Mutations in a minibinder against a Streptomyces DsbA family protein

The target was a DsbA family protein from an unclassified Streptomyces, a member of a family known for catalysing disulfide formation.

Target sequence: MTDSVILDVWCELQCPDCHSALDDVRALRARYGDRLDIRLRHFPLEKHKHAFAAAQAAEEAIEQGQGWHYVEAVLARTADLAKGGEPVLIDVARELGLDAEEFDTALIDGRHMLIVDADQAEGKAIGVTGTPTYVIDGERLDGGKSQQGLRERIEEIADRLLAAGPA

The site was a largely helical surface rich in acidic residues. It included the target's Glu59 and Glu63 and much of the stretch from Glu101 to Asp119, where a short loop holds Gly110 and Arg111 just ahead of the nonpolar Met113, Leu114 and Ile115. The binder was a helical protein of 65 residues.

Starting sequence: MLTERQEWAVEHLIKNTEKRSKKKGVSADEALDKVVKFNKKRGGRLDPEIVWNIIQKAREVLKNR

Computed backbone of the complex, before any changes:
Amino acid sequence: MTDSVILDVWCELQCPDCHSALDDVRALRARYGDRLDIRLRHFPLEKHKHAFAAAQAAEEAIEQGQGWHYVEAVLARTADLAKGGEPVLIDVARELGLDAEEFDTALIDGRHMLIVDADQAEGKAIGVTGTPTYVIDGERLDGGKSQQGLRERIEEIADRLLAAGPA
Amino acid sequence: MLTERQEWAVEHLIKNTEKRSKKKGVSADEALDKVVKFNKKRGGRLDPEIVWNIIQKAREVLKNR
């Protein structure tokens, strides 16, 4: 049995509501540390021209151990990303000290595209219609229009699971 | 038979593979081999049978072009 609780967060890196949700993600990370495994799940919207590439870049950042830090940096620069495209994704990686050449290679060779496609397909199958959407212990929590109360609900579920499941 | 979502993934993979093939000056098969290599190493998050079916379908389509 694992000691960590899984929180899946379906996000889209050009989504303003995902940017607004970062405060809650930071608070959850601070409260639970490694006991809450906050996993990025991709839900790129076709209307956002660079969302699919940004999702692939985030997966490369995960491979390099800095996934959520990268996501936060990209979400802080949505206007730049909209104007500049993939070079902005590489610049963010470089600014964070990640292997920017590997980022450029990853976006070119498509190594992460299948996991992004799989996340989007799973999201659609479980009823994700917008971002951010949270799933914990099978409960879907829709945060697209309102974040109010969602962190507290996540904490209630996480606390219950952590109390009930000794290693 | 592939689901509608898997057909979308096949089409997306084909377009990206052709783009990489042109940019790197390699065959479509060689470009696709890199995607295969990285996805073979990926644990847990991808169903290997689904990945195999998507990649094989993309390879068939690319060979017929």
């Amino acid at each position: 049995m694992t000691d960590s609780v899984i929180l899946d967060v379906w996000c889209e890196l050009q989504c303003p509501d995902c940017h607004s949700a970062l405060d809650d993600v930071r608070a959850l990370r601070a409260r639970y540390g490694d006991r809450l495994d906050i996993r990025l799940r991709h839900f790129p919207l076709e209307k956002h021209k660079h969302a699919f590439a940004a999702a692939q870049a985030a997966e490369e950042a995960i491979e390099q151990g800095q996934g959520w830090h990268y996501v936060e940096a990209v979400l802080a620069r949505t206007a730049d990303l909209a104007k500049g495209g993939e070079p902005v994704l590489i610049d963010v990686a470089r600014e964070l000290g990640l292997d920017a050449e590997e980022f450029d290679t990853a976006l070119i060779d498509g190594r992460h595209m299948l996991i992004v496609d799989a996340d989007q397909a799973e999201g659609k199958a479980i009823g994700v219609t917008g971002t951010p959407t949270y799933v914990i212990d099978g409960e879907r929590l829709d945060g697209g229009k309102s974040q109010q109360g969602l962190r507290e609900r996540i904490e209630e579920i996480a606390d219950r699971l952590l109390a009930a499941g000794p290693a | 038979m592939l689901t509608e979502r898997q057909e979308w993934a096949v089409e997306h993979l084909i377009k990206n593979t052709e783009k990489r093939s042109k940019k790197k000056g390699v065959s479509a098969d060689e470009a696709l081999d890199k995607v295969v290599k990285f996805n073979k190493k990926r644990g847990g998050r991808l169903d290997p049978e689904i990945v195999w079916n998507i990649i094989q379908k993309a390879r068939e389509v690319l060979k017929n072009r």

All structures and effects described here were computed, and none was confirmed by experiment. Each trial was made on the current lead, the best design up to that point, and compared with it. The first lead was the starting design, which could not be placed on the target with confidence.

The first trial changed Phe38 to Leu in the binder's second helix, and predicted affinity stayed about the same. The side chain became smaller while remaining nonpolar, but neither version had a reliable binding mode. The mutation was not kept.

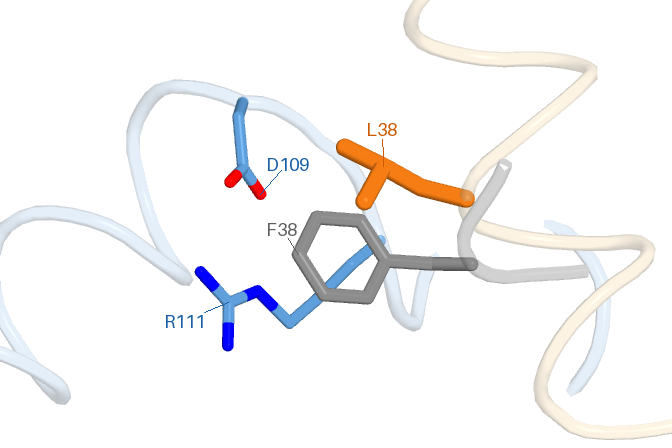
Phe38 to Leu is shown with target Asp109 and Arg111, with the old side chain gray, the new one orange and target residues blue. These views use one predicted model apiece and draw its polar contacts as dashes; the text follows the consensus of the predictions, so the two can differ.

Ile54 to Leu, in the third helix, decreased predicted affinity and was discarded. These isomers differ only in where they branch, and with both designs uncertainly placed, no contact could account for the loss.

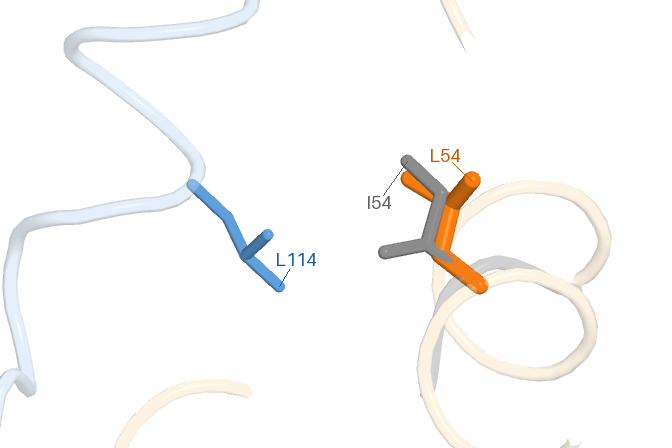
Ile54 to Leu is shown with target Leu114.

Lys24 to Arg in the first helix, together with Phe38 to Tyr, left predicted affinity essentially unchanged. One mutation preserved a positive charge and the other an aromatic ring. The binder still had no settled position, and neither was retained.

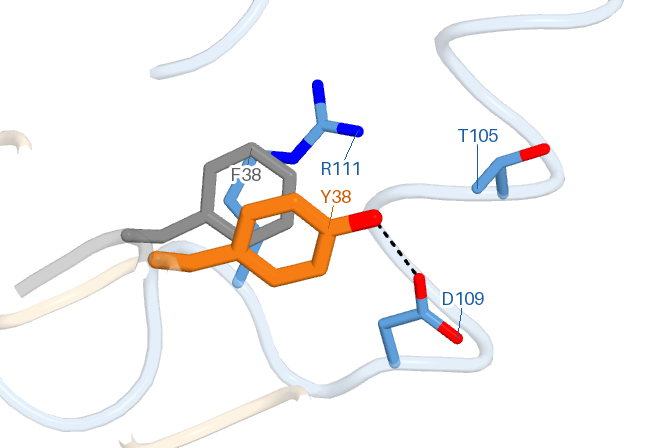
Phe38 to Tyr is shown with target Thr105, Asp109 and Arg111.

Arg42 to Asn, in the loop after the second helix, made little difference to predicted affinity. A long cation became a short, neutral amide, but there was no dependable interface in which to judge it. The lead kept arginine.

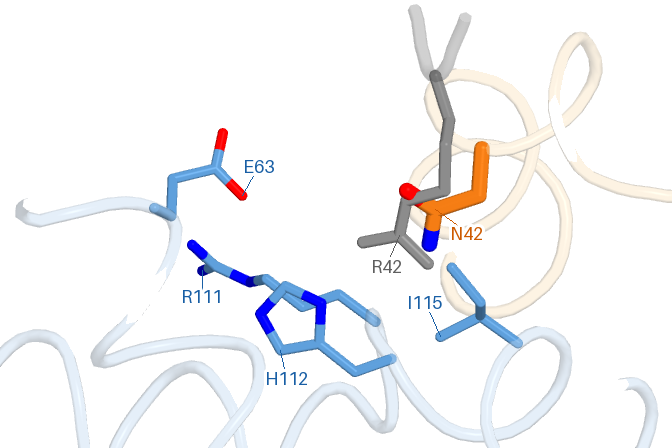
Arg42 to Asn is shown with target Glu63, Arg111, His112 and Ile115.

With Ile54 to Glu, predicted affinity held roughly level. Placement remained uncertain, leaving unexplained why a charge was tolerated where leucine had done harm. Isoleucine stayed.

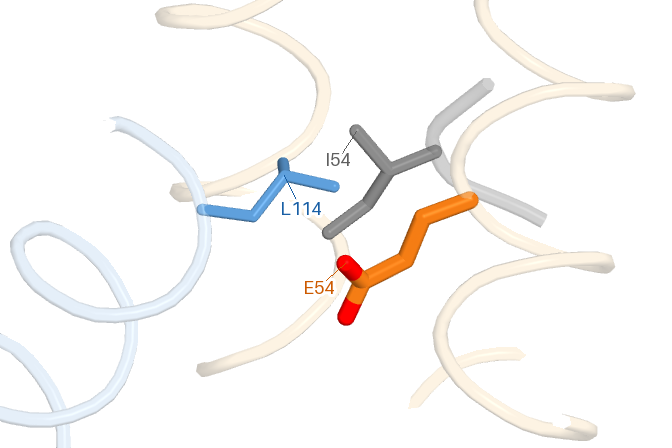
Ile54 to Glu is shown with target Leu114.

The next trial combined Arg45 to Val in the loop with Ile55 to Tyr in the third helix, and predicted affinity decreased. Losing a cation might be costly against an acidic site, but without a trustworthy complex neither mutation could be blamed. Both were dropped.

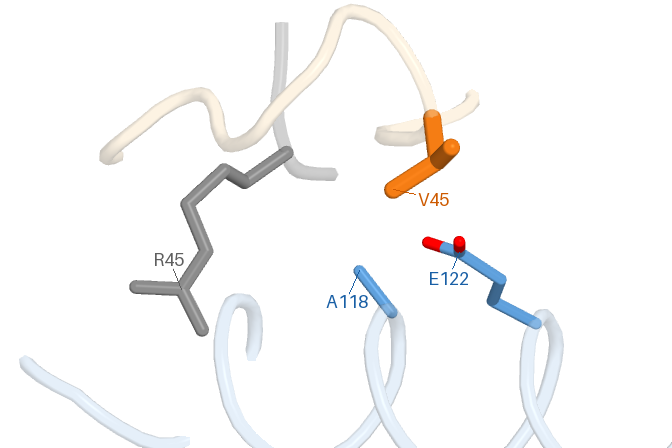
Arg45 to Val is shown with target Ala118 and Glu122, with the old binder laid onto the new pose.

His12 to Phe and Lys23 to Arg, both in the first helix, produced no appreciable change in predicted affinity. Specific contacts did emerge: Phe12 lay against the target's Phe52 and Met113, and Arg23 against its Ile108. These brought no net advantage, and the starting design remained the current lead.

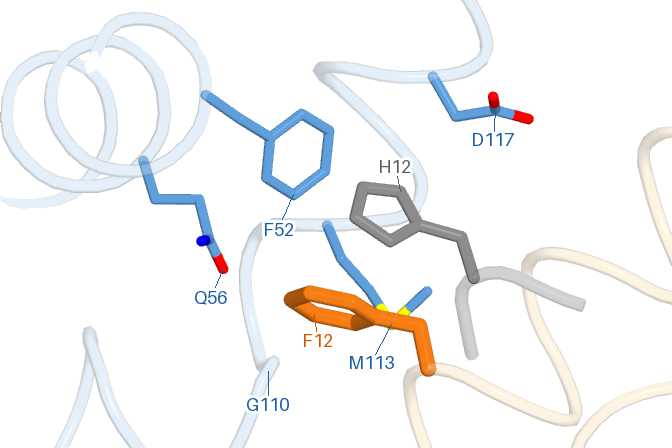
His12 to Phe is shown with target Phe52, Gln56, Gly110, Met113 and Asp117.

Pairing Asn39 to Met in the second helix with Arg45 to Lys decreased predicted affinity. The first mutation removed a hydrogen-bonding amide, while the second kept the charge on a different head group. No reliable complex was available to explain the result, and both were set aside.

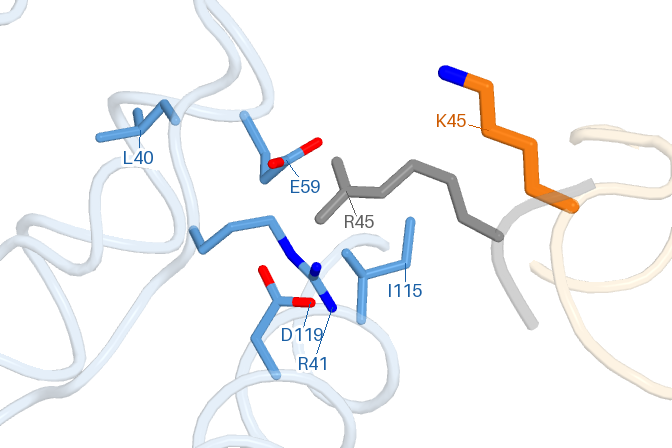
Arg45 to Lys is shown with target Leu40, Arg41, Glu59, Ile115 and Asp119.

His12 to Arg, made alone, increased predicted affinity. The binder now took up a defined position, with Arg12 resting on the target's Phe52 and Met113 and forming a salt bridge to its Asp117. Arginine suits such a boundary between nonpolar and acidic surface, because its stem can pack while its tip pairs with a carboxylate. Phenylalanine had reached the same nonpolar residues, so the charge may have made the difference, although that earlier trial included a second mutation. This design became the current lead.

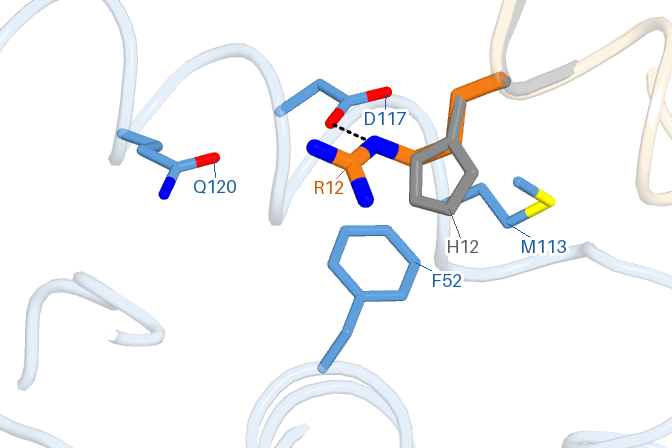
His12 to Arg is shown with target Phe52, Met113, Asp117 and Gln120.

Arg45 to Ser caused a large decrease in predicted affinity. In the current lead, Arg45 bridged to the target's Glu59 and Asp119 and lay across its Ile115, despite the like charge of target Arg41 nearby. Serine has neither the reach nor the charge for this role, which probably explains why the binder lost its defined position. Arg45 was retained.

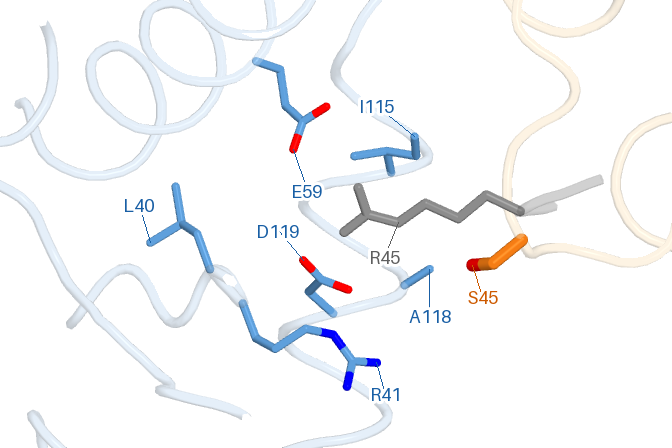
Arg45 to Ser is shown on the earlier design's pose, with target Arg41, Glu59, Ile115 and Asp119.

Phe38 to Leu was then combined with Asn39 to Lys, and predicted affinity fell sharply. Phe38 had packed against the target's Glu63, Arg111 and His112, while Asn39 had made a hydrogen bond to the backbone of that same arginine. The variant could no longer be placed reliably. This trial alone could not apportion the damage, and the pair was rejected.

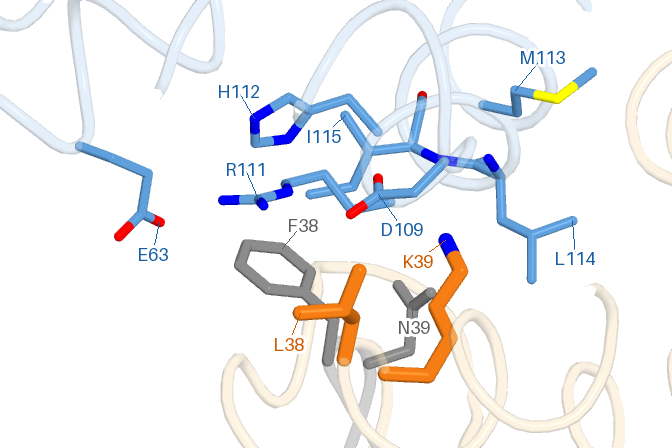
Phe38 to Leu and Asn39 to Lys are shown on the earlier design's pose, with target Glu63, Arg111, His112 and Leu114.

Ala9 to Leu in the first helix, with Val61 to Ile in the third, increased predicted affinity. Ala9 had touched only the target's Asp117, whereas leucine also reached its Met113. Residue 61 made no persistent target contact in either form, so better packing at position 9 was the likelier cause, though it was not tested alone.

The neighbouring contacts shifted too. Binder Arg5 took over the salt bridge to target Asp117 from Arg12, and binder Trp8 met target Phe52. The binder's Asn16 left target Met113, and its Arg20 lost a hydrogen bond to the backbone of target Ile108. The Arg12 salt bridge was evidently dispensable in this setting. Both mutations were carried forward.

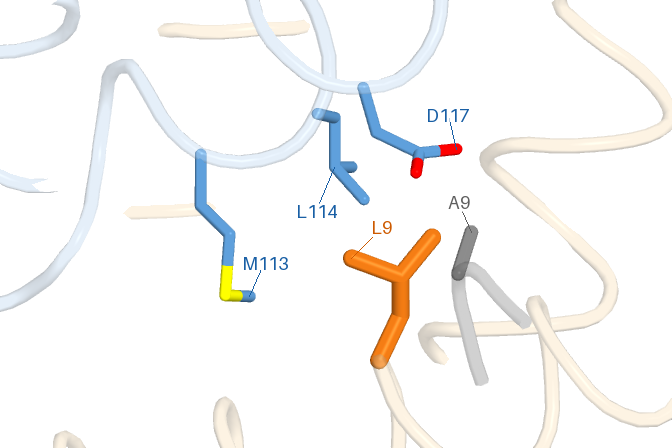
Ala9 to Leu is shown with target Met113, Leu114 and Asp117.

Arg42 to Tyr brought a steep decrease in predicted affinity. Arg42 had formed a salt bridge with the target's Glu59, hydrogen-bonded to its His112 and the backbone of its Arg111, and packed on its Ile115. A neutral, rigid ring could hardly reproduce this network, and the variant had no dependable binding mode. Asparagine had probably been harmless here earlier because there was then no settled interface to lose. The current lead stood.

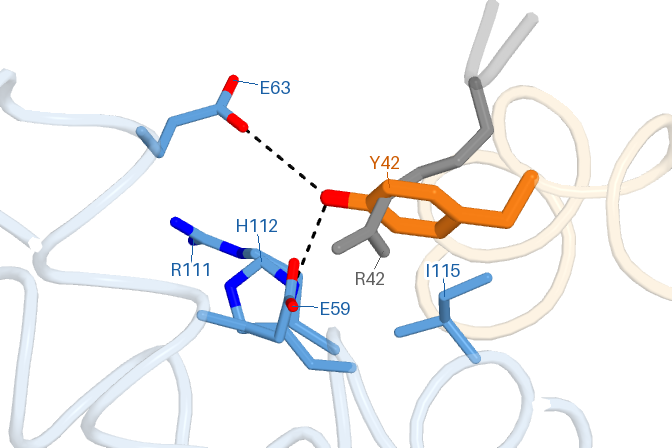
Arg42 to Tyr is shown with target Glu59, Glu63, Arg111, His112 and Ile115.

When Arg5 to His in the first helix was joined with Phe38 to Leu, predicted affinity increased greatly. His5 still packed against the target's Asp117, with a hydrogen bond in place of the salt bridge. Leu38 kept contact with the target's Glu63 and Arg111 but gave up its His112. Elsewhere, binder Lys24 reached target Thr105, while binder Trp8 and Val35 parted from target Phe52 and Asp109, respectively.

The smaller side chains may have let the helices seat more comfortably, but the contacts did not clearly explain so large a gain, and neither mutation could take sole credit. Both entered the current lead.

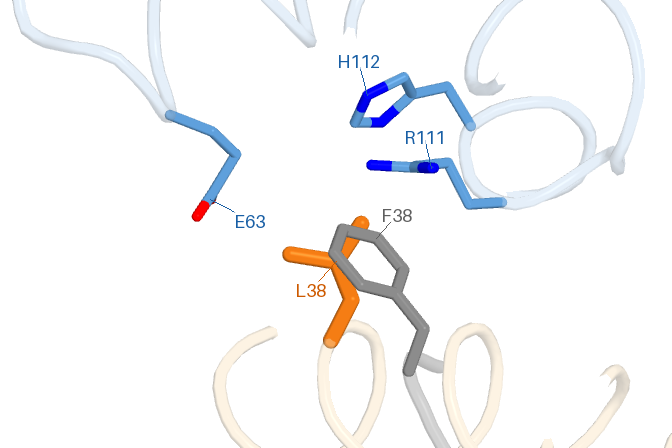
Phe38 to Leu is shown with target Glu63, Arg111 and His112.

Asn39 to Lys, this time alone, decreased predicted affinity severely, and the binder's placement became uncertain. Asparagine's short amide had been hydrogen-bonded to the backbone of target Arg111. Lysine was probably too long to preserve that geometry, and it would bring a positive charge near the arginine. The result suggested that Lys39 had also driven the earlier loss alongside Leu38. Asn39 stayed.

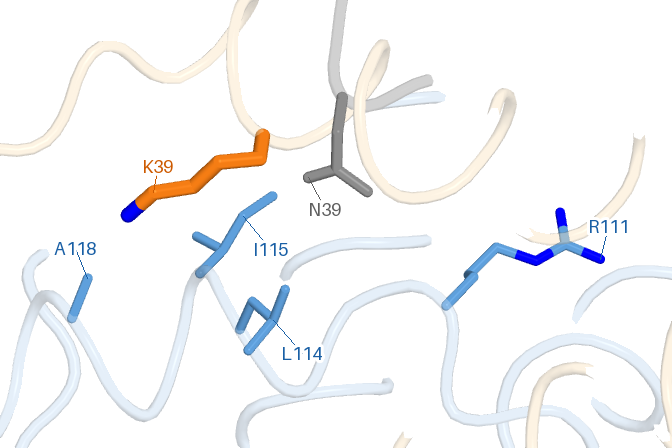
Asn39 to Lys is shown with target Arg111, Leu114, Ile115 and Ala118.

Lys24 to Pro, together with Leu38 to Phe, lowered predicted affinity by a wide margin. Proline, which lacks the backbone hydrogen that a helix normally uses, lost the contact with target Thr105, while Phe38 regained target His112. The binder's Leu9 slipped off target Met113, and its Asn16 off target Asp109 and Gly110. New contacts from binder Arg20, Ala31 and Val35 to target Ile108, Asp109 and Leu114, respectively, did not compensate. A disturbed first helix or the bulkier ring could have been responsible, and neither mutation was kept.

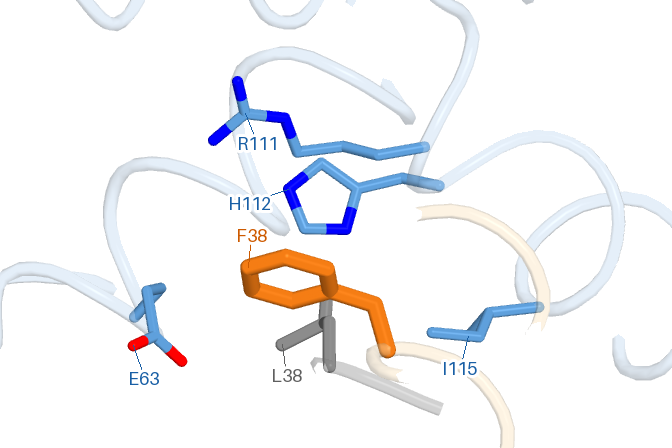
Leu38 to Phe is shown with target Glu63, Arg111, His112 and Ile115.

Arg12 to Pro with Asn16 to Phe also gave a large decrease in predicted affinity. Arg12 had rested on the target's Met113, and Asn16 had fitted against its Ile108, Asp109 and Gly110. The variant had no reliable position. Proline could have distorted the middle of the helix, and phenylalanine could have crowded the target's loop, but the effects were not separable. Both were discarded.

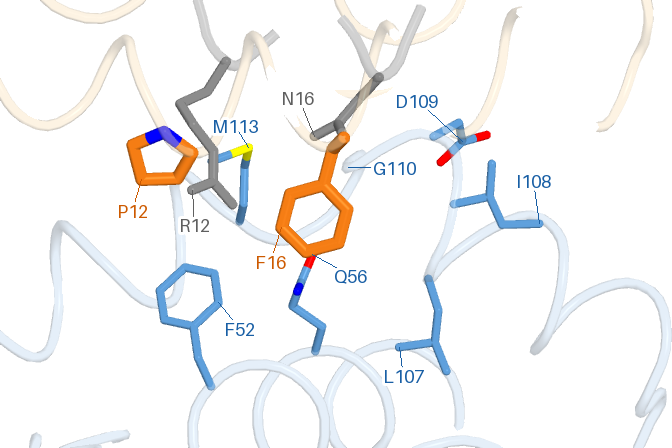
Arg12 to Pro and Asn16 to Phe are shown with target Ile108, Asp109, Gly110 and Met113.

His5 to Arg, paired with Asn39 to Lys, reduced predicted affinity heavily. His5 had hydrogen-bonded to target Asp117 and Asn39 to the backbone of target Arg111, and the variant could not be docked with confidence. Since Lys39 alone had caused a large loss, the trial said little about position 5. The current lead was unchanged.

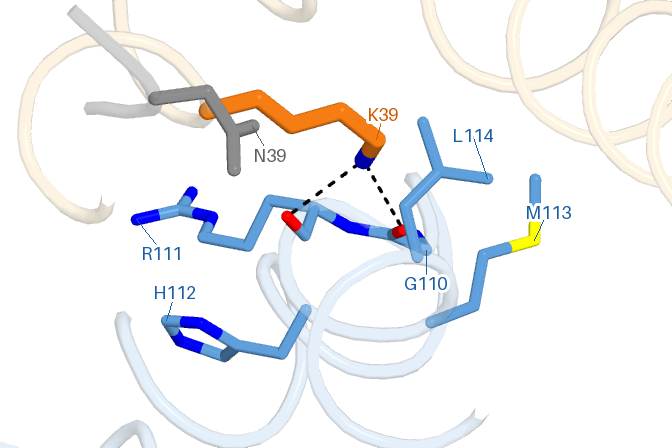
Asn39 to Lys is shown with target Gly110, Arg111, His112, Met113 and Leu114.

The best design overall carried Arg5 to His, Ala9 to Leu, His12 to Arg, Phe38 to Leu and Val61 to Ile. Its predicted affinity was far higher than that of the start, and its interface was modelled with confidence.

Final sequence: MLTEHQEWLVERLIKNTEKRSKKKGVSADEALDKVVKLNKKRGGRLDPEIVWNIIQKAREILKNR

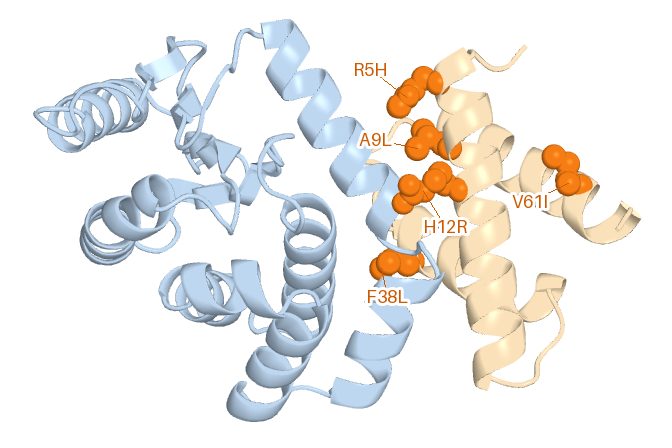
The final complex is shown with the target pale blue, the binder pale orange and side chains that differ from the start as orange spheres.

Against this target, the predictions favored long cations at binder positions 42 and 45, where arginines paired with the target's Glu59 and, from position 45, its Asp119, while covering its Ile115. They favored a short amide at position 39 to bond with the backbone of target Arg111. Along the first helix, they favored Arg12 and Leu9 on target Met113 and His5 at target Asp117, with Leu38 in the second helix against target Glu63 and Arg111. The support for Leu9, His5 and Leu38 came from paired mutations.

Other modelled contacts were not directly tested in the settled interface. The binder's Leu13 lay on target Met113, and its Leu46, Val51 and Ile54 covered target Leu114. Its Arg20, Lys23 and Lys34 formed salt bridges to target Asp109, Asp104 and Glu102, respectively.

Positive charge was not welcome everywhere, for every variant with lysine at position 39 fared much worse. The predictions also argued against serine at 45 and tyrosine at 42 and, less directly, against proline in the first helix and a bulky ring at 16. They favored an intact helix, nonpolar cover for the target's Met113 to Ile115 patch, and cations placed within reach of its carboxylates.